Biochemist: The target is the copper chaperone PCu(A)C from Oceanococcus atlanticus.

Target sequence: MKPLLATLFVVWLSACGAPEPATPMTQAEAVSIEEAWIRETPPGAKVSAGYMRLVNAADAPARLIGATLAEAARAEIHTMFMQDGMMRMRQLENGLEIPARGQAALKVGGDHLMLMGLNTALTSGAQLSLQLQFADGSSTNISVPVKPAMGAADSHAHH

Starting binder: DFFNFDHLFEGAPPELVREFMRKYRRLYRQYRRQMRAVRREMRRGRGRLTKDEELYLEANAVQGTAAFIAKIQELIKDFREKLAEARRRQ

Modelled complex:
Amino acid sequence: MKPLLATLFVVWLSACGAPEPATPMTQAEAVSIEEAWIRETPPGAKVSAGYMRLVNAADAPARLIGATLAEAARAEIHTMFMQDGMMRMRQLENGLEIPARGQAALKVGGDHLMLMGLNTALTSGAQLSLQLQFADGSSTNISVPVKPAMGAADSHAHH
Amino acid sequence: DFFNFDHLFEGAPPELVREFMRKYRRLYRQYRRQMRAVRREMRRGRGRLTKDEELYLEANAVQGTAAFIAKIQELIKDFREKLAEARRRQ
Repeated sequence: MKPLLATLFVVWLSACGAPEPATPMTQAEAVSIEEAWIRETPPGAKVSAGYMRLVNAADAPARLIGATLAEAARAEIHTMFMQDGMMRMRQLENGLEIPARGQAALKVGGDHLMLMGLNTALTSGAQLSLQLQFADGSSTNISVPVKPAMGAADSHAHH
Repeated sequence: DFFNFDHLFEGAPPELVREFMRKYRRLYRQYRRQMRAVRREMRRGRGRLTKDEELYLEANAVQGTAAFIAKIQELIKDFREKLAEARRRQ
């Protein structure tokens, strides 16, 4: 919010006497983060995952290229694919594209945010500060709940 | 058994239960195969894996389990929708 306002005012002050074009939004400003959550971990776990839906209001594509949080040594955007009948993962080298006026998902069983080198257990109910980094150099911080892996589905099917 | 479906199947037509169980067993076999492969890689690399390689193998196991659970949740949702449809048709 504050960085957006500062950026807009600087650009605005450069134009005198003419109709001003709309100030372009940064990717962080244009992309809404919805339904974000991080999976809780048992004690001693070194990895976890983050999930979210990313909705782009801009007429140009956006690209999520990274993330950081205090609880992990690093976070990587991974994809899942099948190889020889087995699920495997690799880092998305170019990040995650969010189409113009469209959306992308980090979801269980698909592309996801892999949290690596955890320095603490992640307990359901906690809120973690996650910084998301976009290809245009913009970033945003979101507060993300830690939730059980079983989610909102019929919990009687898990133990 | 990894899951208990007794409550889900209560009063359900046998053909819906059989379809669900066929799909569940297929997903479970795939999950077991995935976990065996990860364990095999960990055994072969014991003492020789870098810290990053260990993290990637742990990540593979965690995400494989998460993917399996998510597919089961989708299967349960599909079952409930089919059951509701069957009850509307008498």

Structures and binding changes here are computed by a model that judges each variant's interface; none is measured.

In the binder's second helix, L55 lies against target K46, V47 and M116, while E58 touches K46 and V47 and hydrogen-bonds to K46's backbone. Would L55F+E58M hurt binding?

Structural biologist: Yes, it's predicted to hurt badly, leaving no reliable bound arrangement. The ring may be too bulky, and methionine's side chain cannot make that hydrogen bond, but either could be responsible.

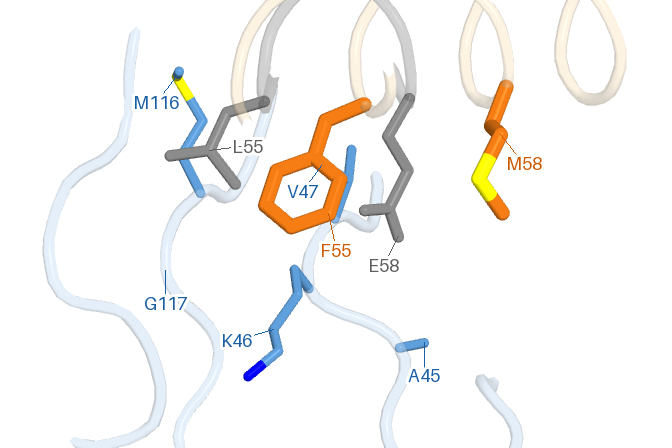
L55F+E58M beside target K46, V47 and M116, with old side chains gray, new ones orange and target residues blue. Throughout, dashed lines are the polar contacts of just the one model drawn; the discussion ignores those that don't recur across predictions.

Biochemist: How does H7P fare, at a binder loop position with no lasting target contact?

Structural biologist: About equally, in the prediction. Proline makes no lasting contact either, so the starting binder remains our template.

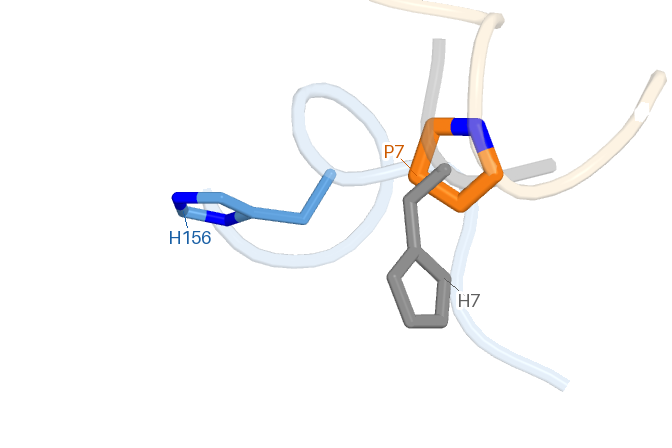
H7P with target H156.

Biochemist: Binder A67, in the second helix, grazes target V108 and G109. Does A67P hurt or help?

Structural biologist: It's predicted to hurt severely, with no dependable placement on the target. Proline probably disrupts this contact-bearing helix.

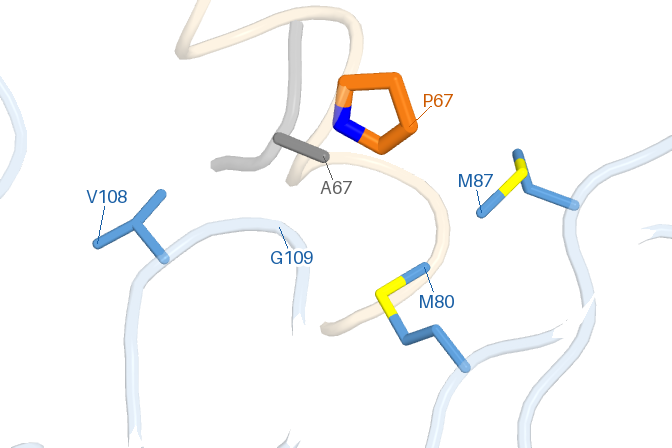
A67P near target M80, M87, V108 and G109.

Biochemist: Would L55Q+A66G+I76V mature affinity? Besides changing L55, it alters binder A66, which brushes target R39, Y51 and V108, and I76, which brushes target D154 and A157.

Structural biologist: No, predicted affinity erodes sharply, and the complex becomes uncertain. Lost hydrophobic packing or a helix loosened by glycine could explain it.

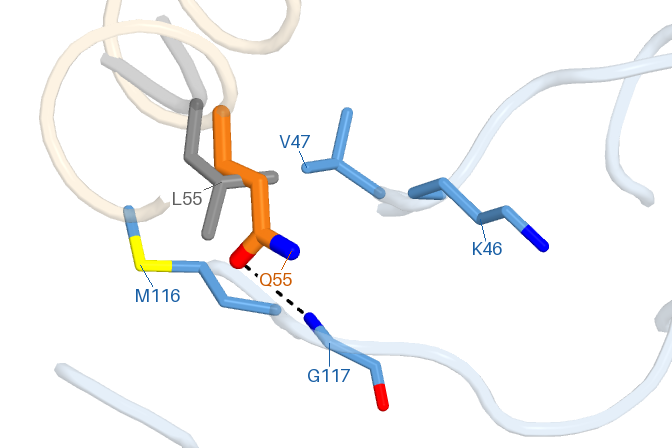
L55Q with target K46, V47 and M116.

Biochemist: Binder V62 rests on target R39 and V47. Binder Q63 hydrogen-bonds to target Y51 and H112, amid M80, M89 and M114. Would H7P+V62A+Q63M hurt?

Structural biologist: No, likely no real effect in the model. P7 and A62 make no stable contact, while M63 nestles against target A49, H112 and those methionines. Hydrophobic packing may offset the lost hydrogen bonds.

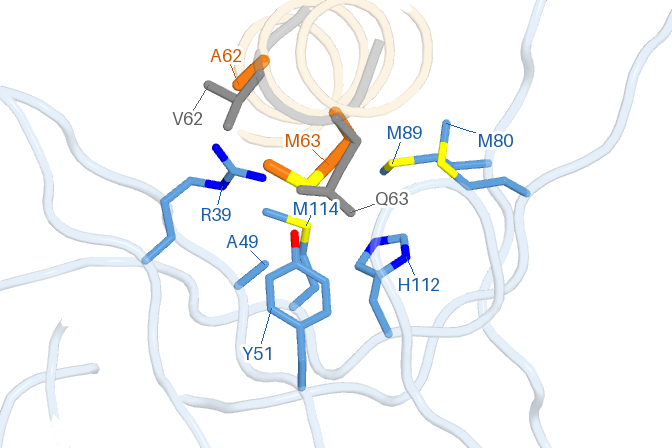
V62A and Q63M among target R39, Y51, M80, M89, H112 and M114.

Biochemist: How does Q63M+A67V compare, replacing that same glutamine and the lightly touching alanine?

Structural biologist: It's predicted to fare better and becomes the template. M63 meets target M89, H112 and M114, and V67 reaches M80 and M87. Greasy side chains plausibly suit this methionine-rich surface, though neither replacement earns the credit alone.

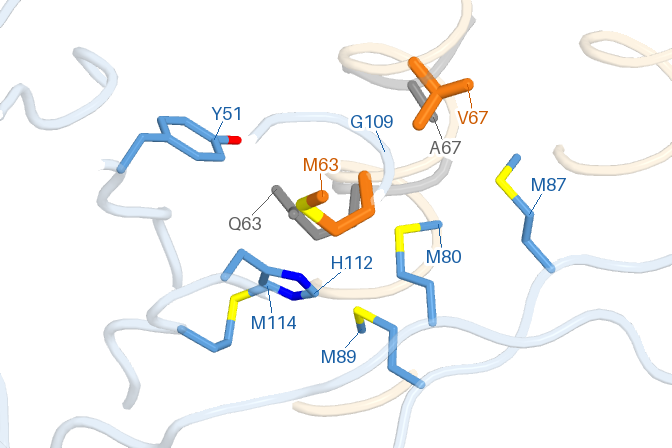
Q63M+A67V with target M80, M87, M89, H112 and M114.

Biochemist: Binder A37, in the first helix, touches target M86; L55 and V67 sit as described. Does A37S+L55P+V67A hurt or help?

Structural biologist: It hurts greatly in the prediction, which finds no convincing complex. A helix-breaking proline is my main suspect, but trimming V67 could contribute.

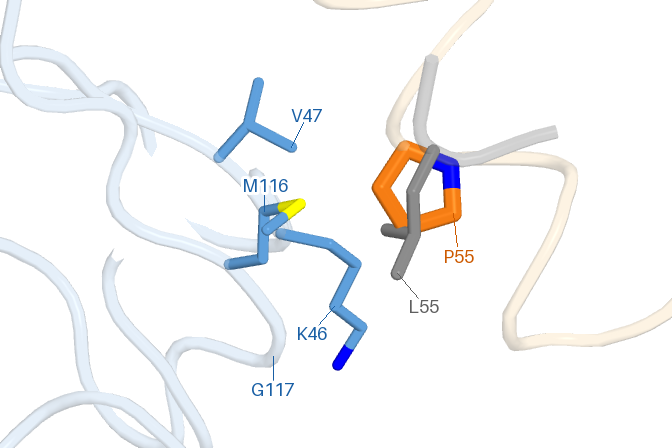
L55P beside target K46, V47 and M116.

Biochemist: Binder H7 now skims target H156, and D78, in the second helix, has no regular partner. Is H7P+D78E affinity-maturing?

Structural biologist: No, predicted affinity stays flat. P7 likewise skims H156, and E78 keeps the charge without finding a partner.

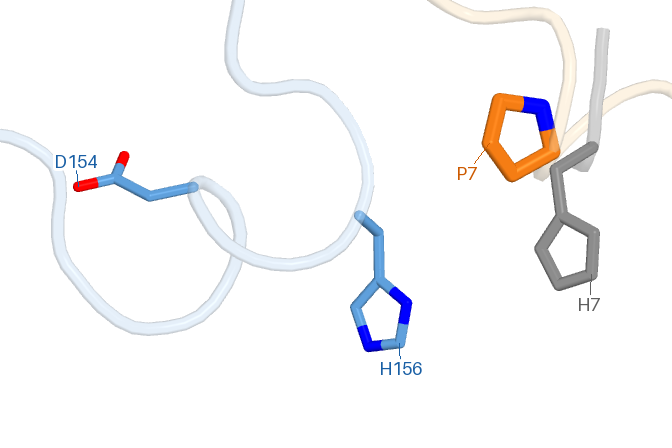
H7P near target D154 and H156.

Biochemist: Binder G64, in the second helix, only just reaches target M87. Would G64V hurt?

Structural biologist: No, it's expected to help, actually, and joins the template. V64 and M63 both settle against target M87, although contacts with M80 and M114 fall away. Valine probably fills space that glycine left empty.

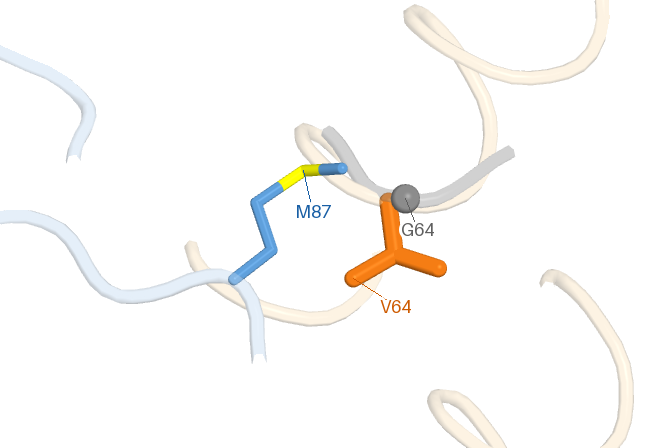
G64V with target M87.

Biochemist: How about H7P+N60F+A70T? Binder H7 currently leans on target H156, N60 grazes M87 and M89, and A70 touches V108.

Structural biologist: It's predicted to fare worse. F60 spreads across target M80, M87, R88 and M89, and T70 keeps V108, but P7 leaves H156 and binder E58 loses a hydrogen bond to V47's backbone. These contacts don't single out a cause.

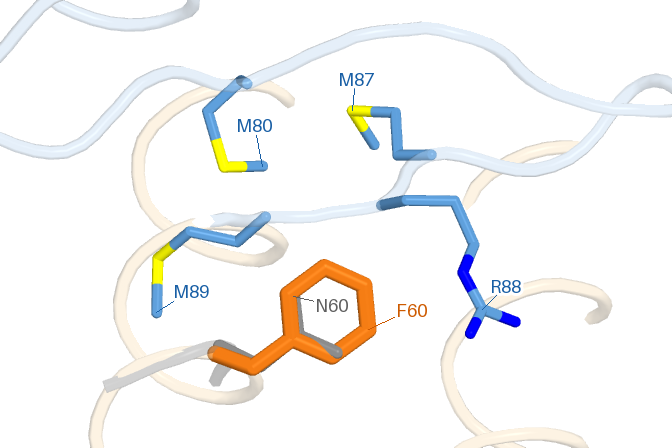
N60F against target M80, M87, R88 and M89.

Biochemist: Does H7P alone hurt or help, given that histidine's contact with target H156?

Structural biologist: Neither, by prediction. Proline only brushes H156, so that contact seems dispensable.

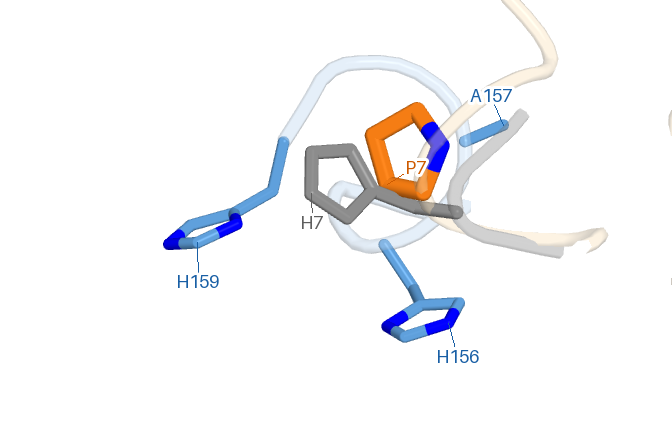
H7P near target H156, A157 and H159.

Biochemist: Binder L55 now rests on target K46, E58 hydrogen-bonds to the K46 and V47 backbone, and N60 grazes M87 and M89. Would L55D+E58R+N60L mature affinity?

Structural biologist: No, modelled affinity erodes. D55 forms a salt bridge with target R74 and L60 meets R88 and M89, but R58 scarcely reaches V47. Losing the grip on target K46 and V47 may outweigh those gains.

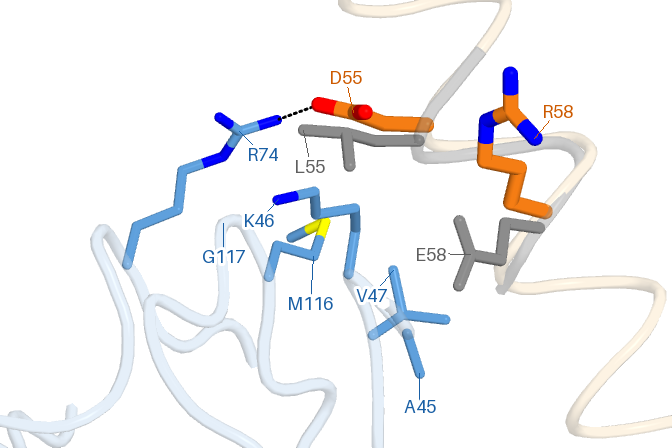
L55D and E58R with target K46, V47, R74 and M116.

Biochemist: Binder Y28, in the first helix, has no persistent target contact. Would Y28R hurt?

Structural biologist: No, the prediction shows no real effect. Arginine stays clear of the target too.

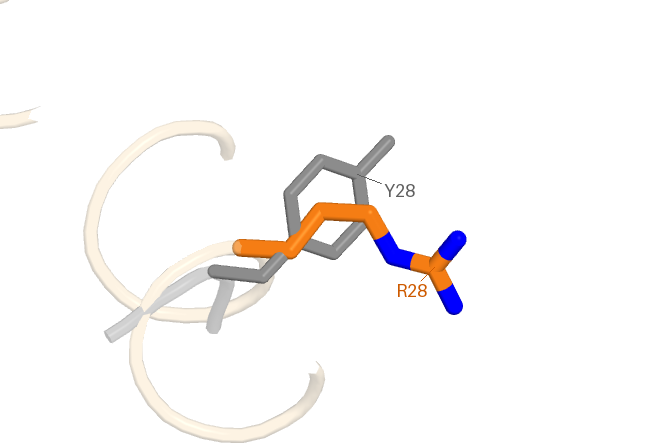
Y28R, with no target residue close enough to draw.

Biochemist: Binder D52, in the second helix, forms a salt bridge with target R74, and A66 brushes R39, Y51 and V108. How does D52Q+A66I fare?

Structural biologist: Worse, according to the model. I66 presses against target R39 and V108, but Q52 only grazes R74 and E76. The missing charge pair is a plausible cause, though crowding by isoleucine is possible.

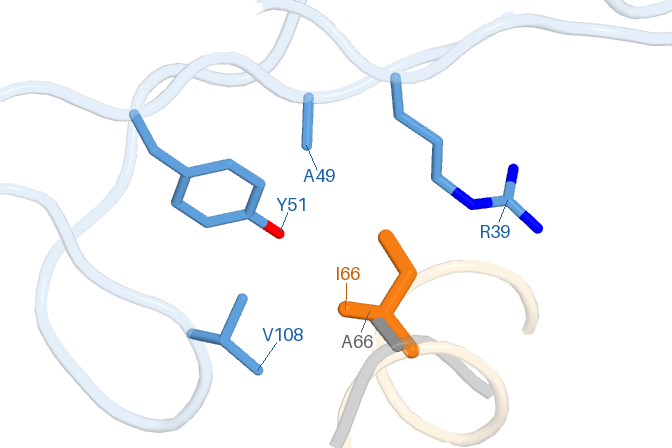
A66I among target R39, A49, Y51 and V108.

Biochemist: Does E58Q+A70Q hurt or help, given binder E58's bonds to the target backbone and A70's contact with V108?

Structural biologist: Neither, the model suggests. Q58 keeps target V47 without the hydrogen bonds, and Q70 still touches V108. Those bonds may therefore be less essential than they looked.

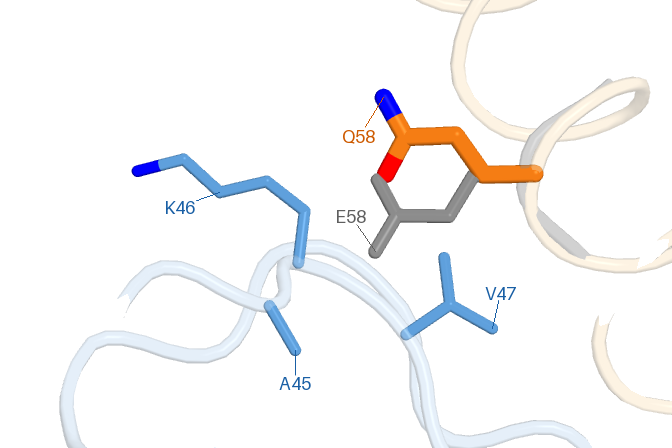
E58Q beside target A45, K46 and V47.

Biochemist: Binder V38, in the first helix, lacks a regular contact, N60 grazes target M87 and M89, and V62 touches R39. Is V38I+N60F+V62A affinity-maturing?

Structural biologist: Yes, it matures predicted affinity and becomes the template. I38 stays unengaged, A62 skims target R39 and V47, and F60 covers M80, M87, R88 and M89. Binder Y56 shifts its hydrogen bond from target E76 to M89's backbone. The ring may contribute, but N60F also appeared in a poorer design, so its companions seem to matter.

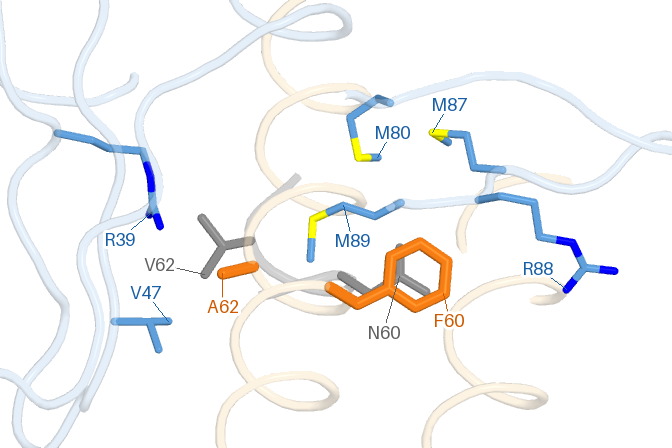
N60F and V62A with target R39, V47, M80, M87, R88 and M89.

Biochemist: Would F60M, replacing that ring across target M80, M87, R88 and M89, hurt?

Structural biologist: Yes, it's predicted to hurt. M60 retains only R88 and M89, and binder V64 loses target M87 too. In this template, the broad ring apparently covers the patch better than a flexible chain.

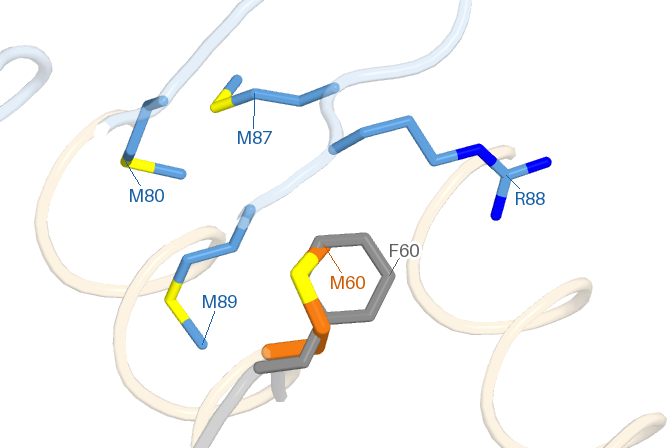
F60M with target M80, M87, R88 and M89.

Biochemist: Binder Q73, in the second helix, hydrogen-bonds to target A149's backbone and touches M150. How does Q73K compare?

Structural biologist: About equally, as modelled, so the template stands. Lysine preserves both interactions, probably because it also offers a long chain ending in a hydrogen-bond donor.

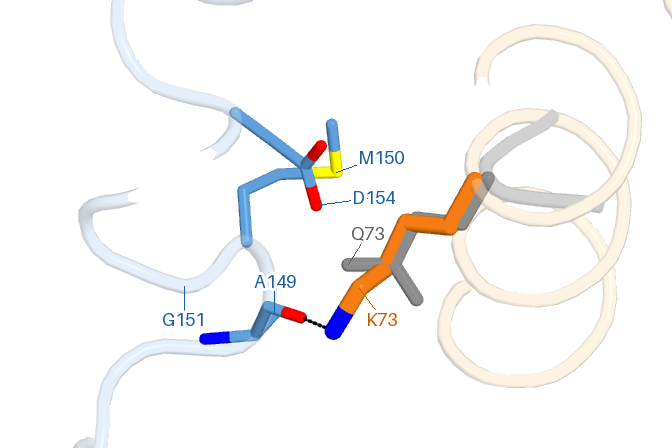
Q73K near target A149, M150, G151 and D154.

Biochemist: Which design is best overall, and what does this target want?

Structural biologist: The template carrying V38I+N60F+V62A+Q63M+G64V+A67V, predicted to bind far better than the start, with a confidently modelled interface.

Its sequence: DFFNFDHLFEGAPPELVREFMRKYRRLYRQYRRQMRAIRREMRRGRGRLTKDEELYLEAFAAMVTAVFIAKIQELIKDFREKLAEARRRQ

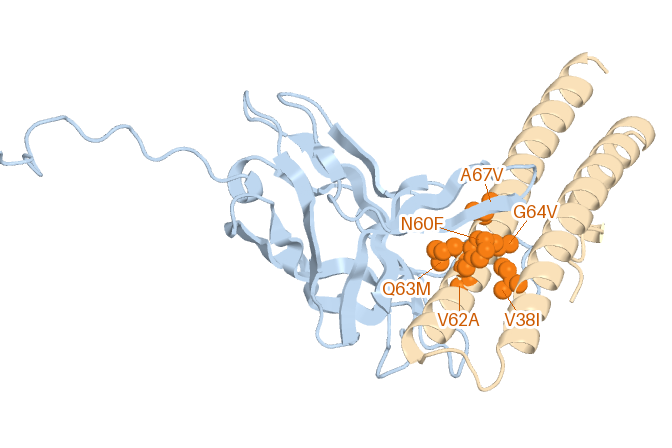
The final complex, with the target pale blue, the binder pale orange and side chains that differ from the start as orange spheres.

The predictions favor an intact second helix presenting hydrophobic side chains to the target's methionine-rich strands. Binder F60, M63, V64 and V67 together cover target M80, M87, M89 and M114. Single replacements support valine over glycine at 64 and, in this setting, phenylalanine over methionine at 60.

Around that patch, they favor keeping binder L55 against target K46, V47 and M116, and the acidic D52 opposite target R74, although both were only changed alongside other residues. Binder Y56 and Q34 hydrogen-bond to the target backbone, and R80 pairs with target D154. Binder position 73 accepts glutamine or lysine, while the replacements tried at 7, 28 and 78 appear to matter little.

Avoid proline in the second helix, and be wary of replacing L55 or neutralizing D52. Extra contacts alone don't guarantee better predicted binding, so judge each replacement together with its companions.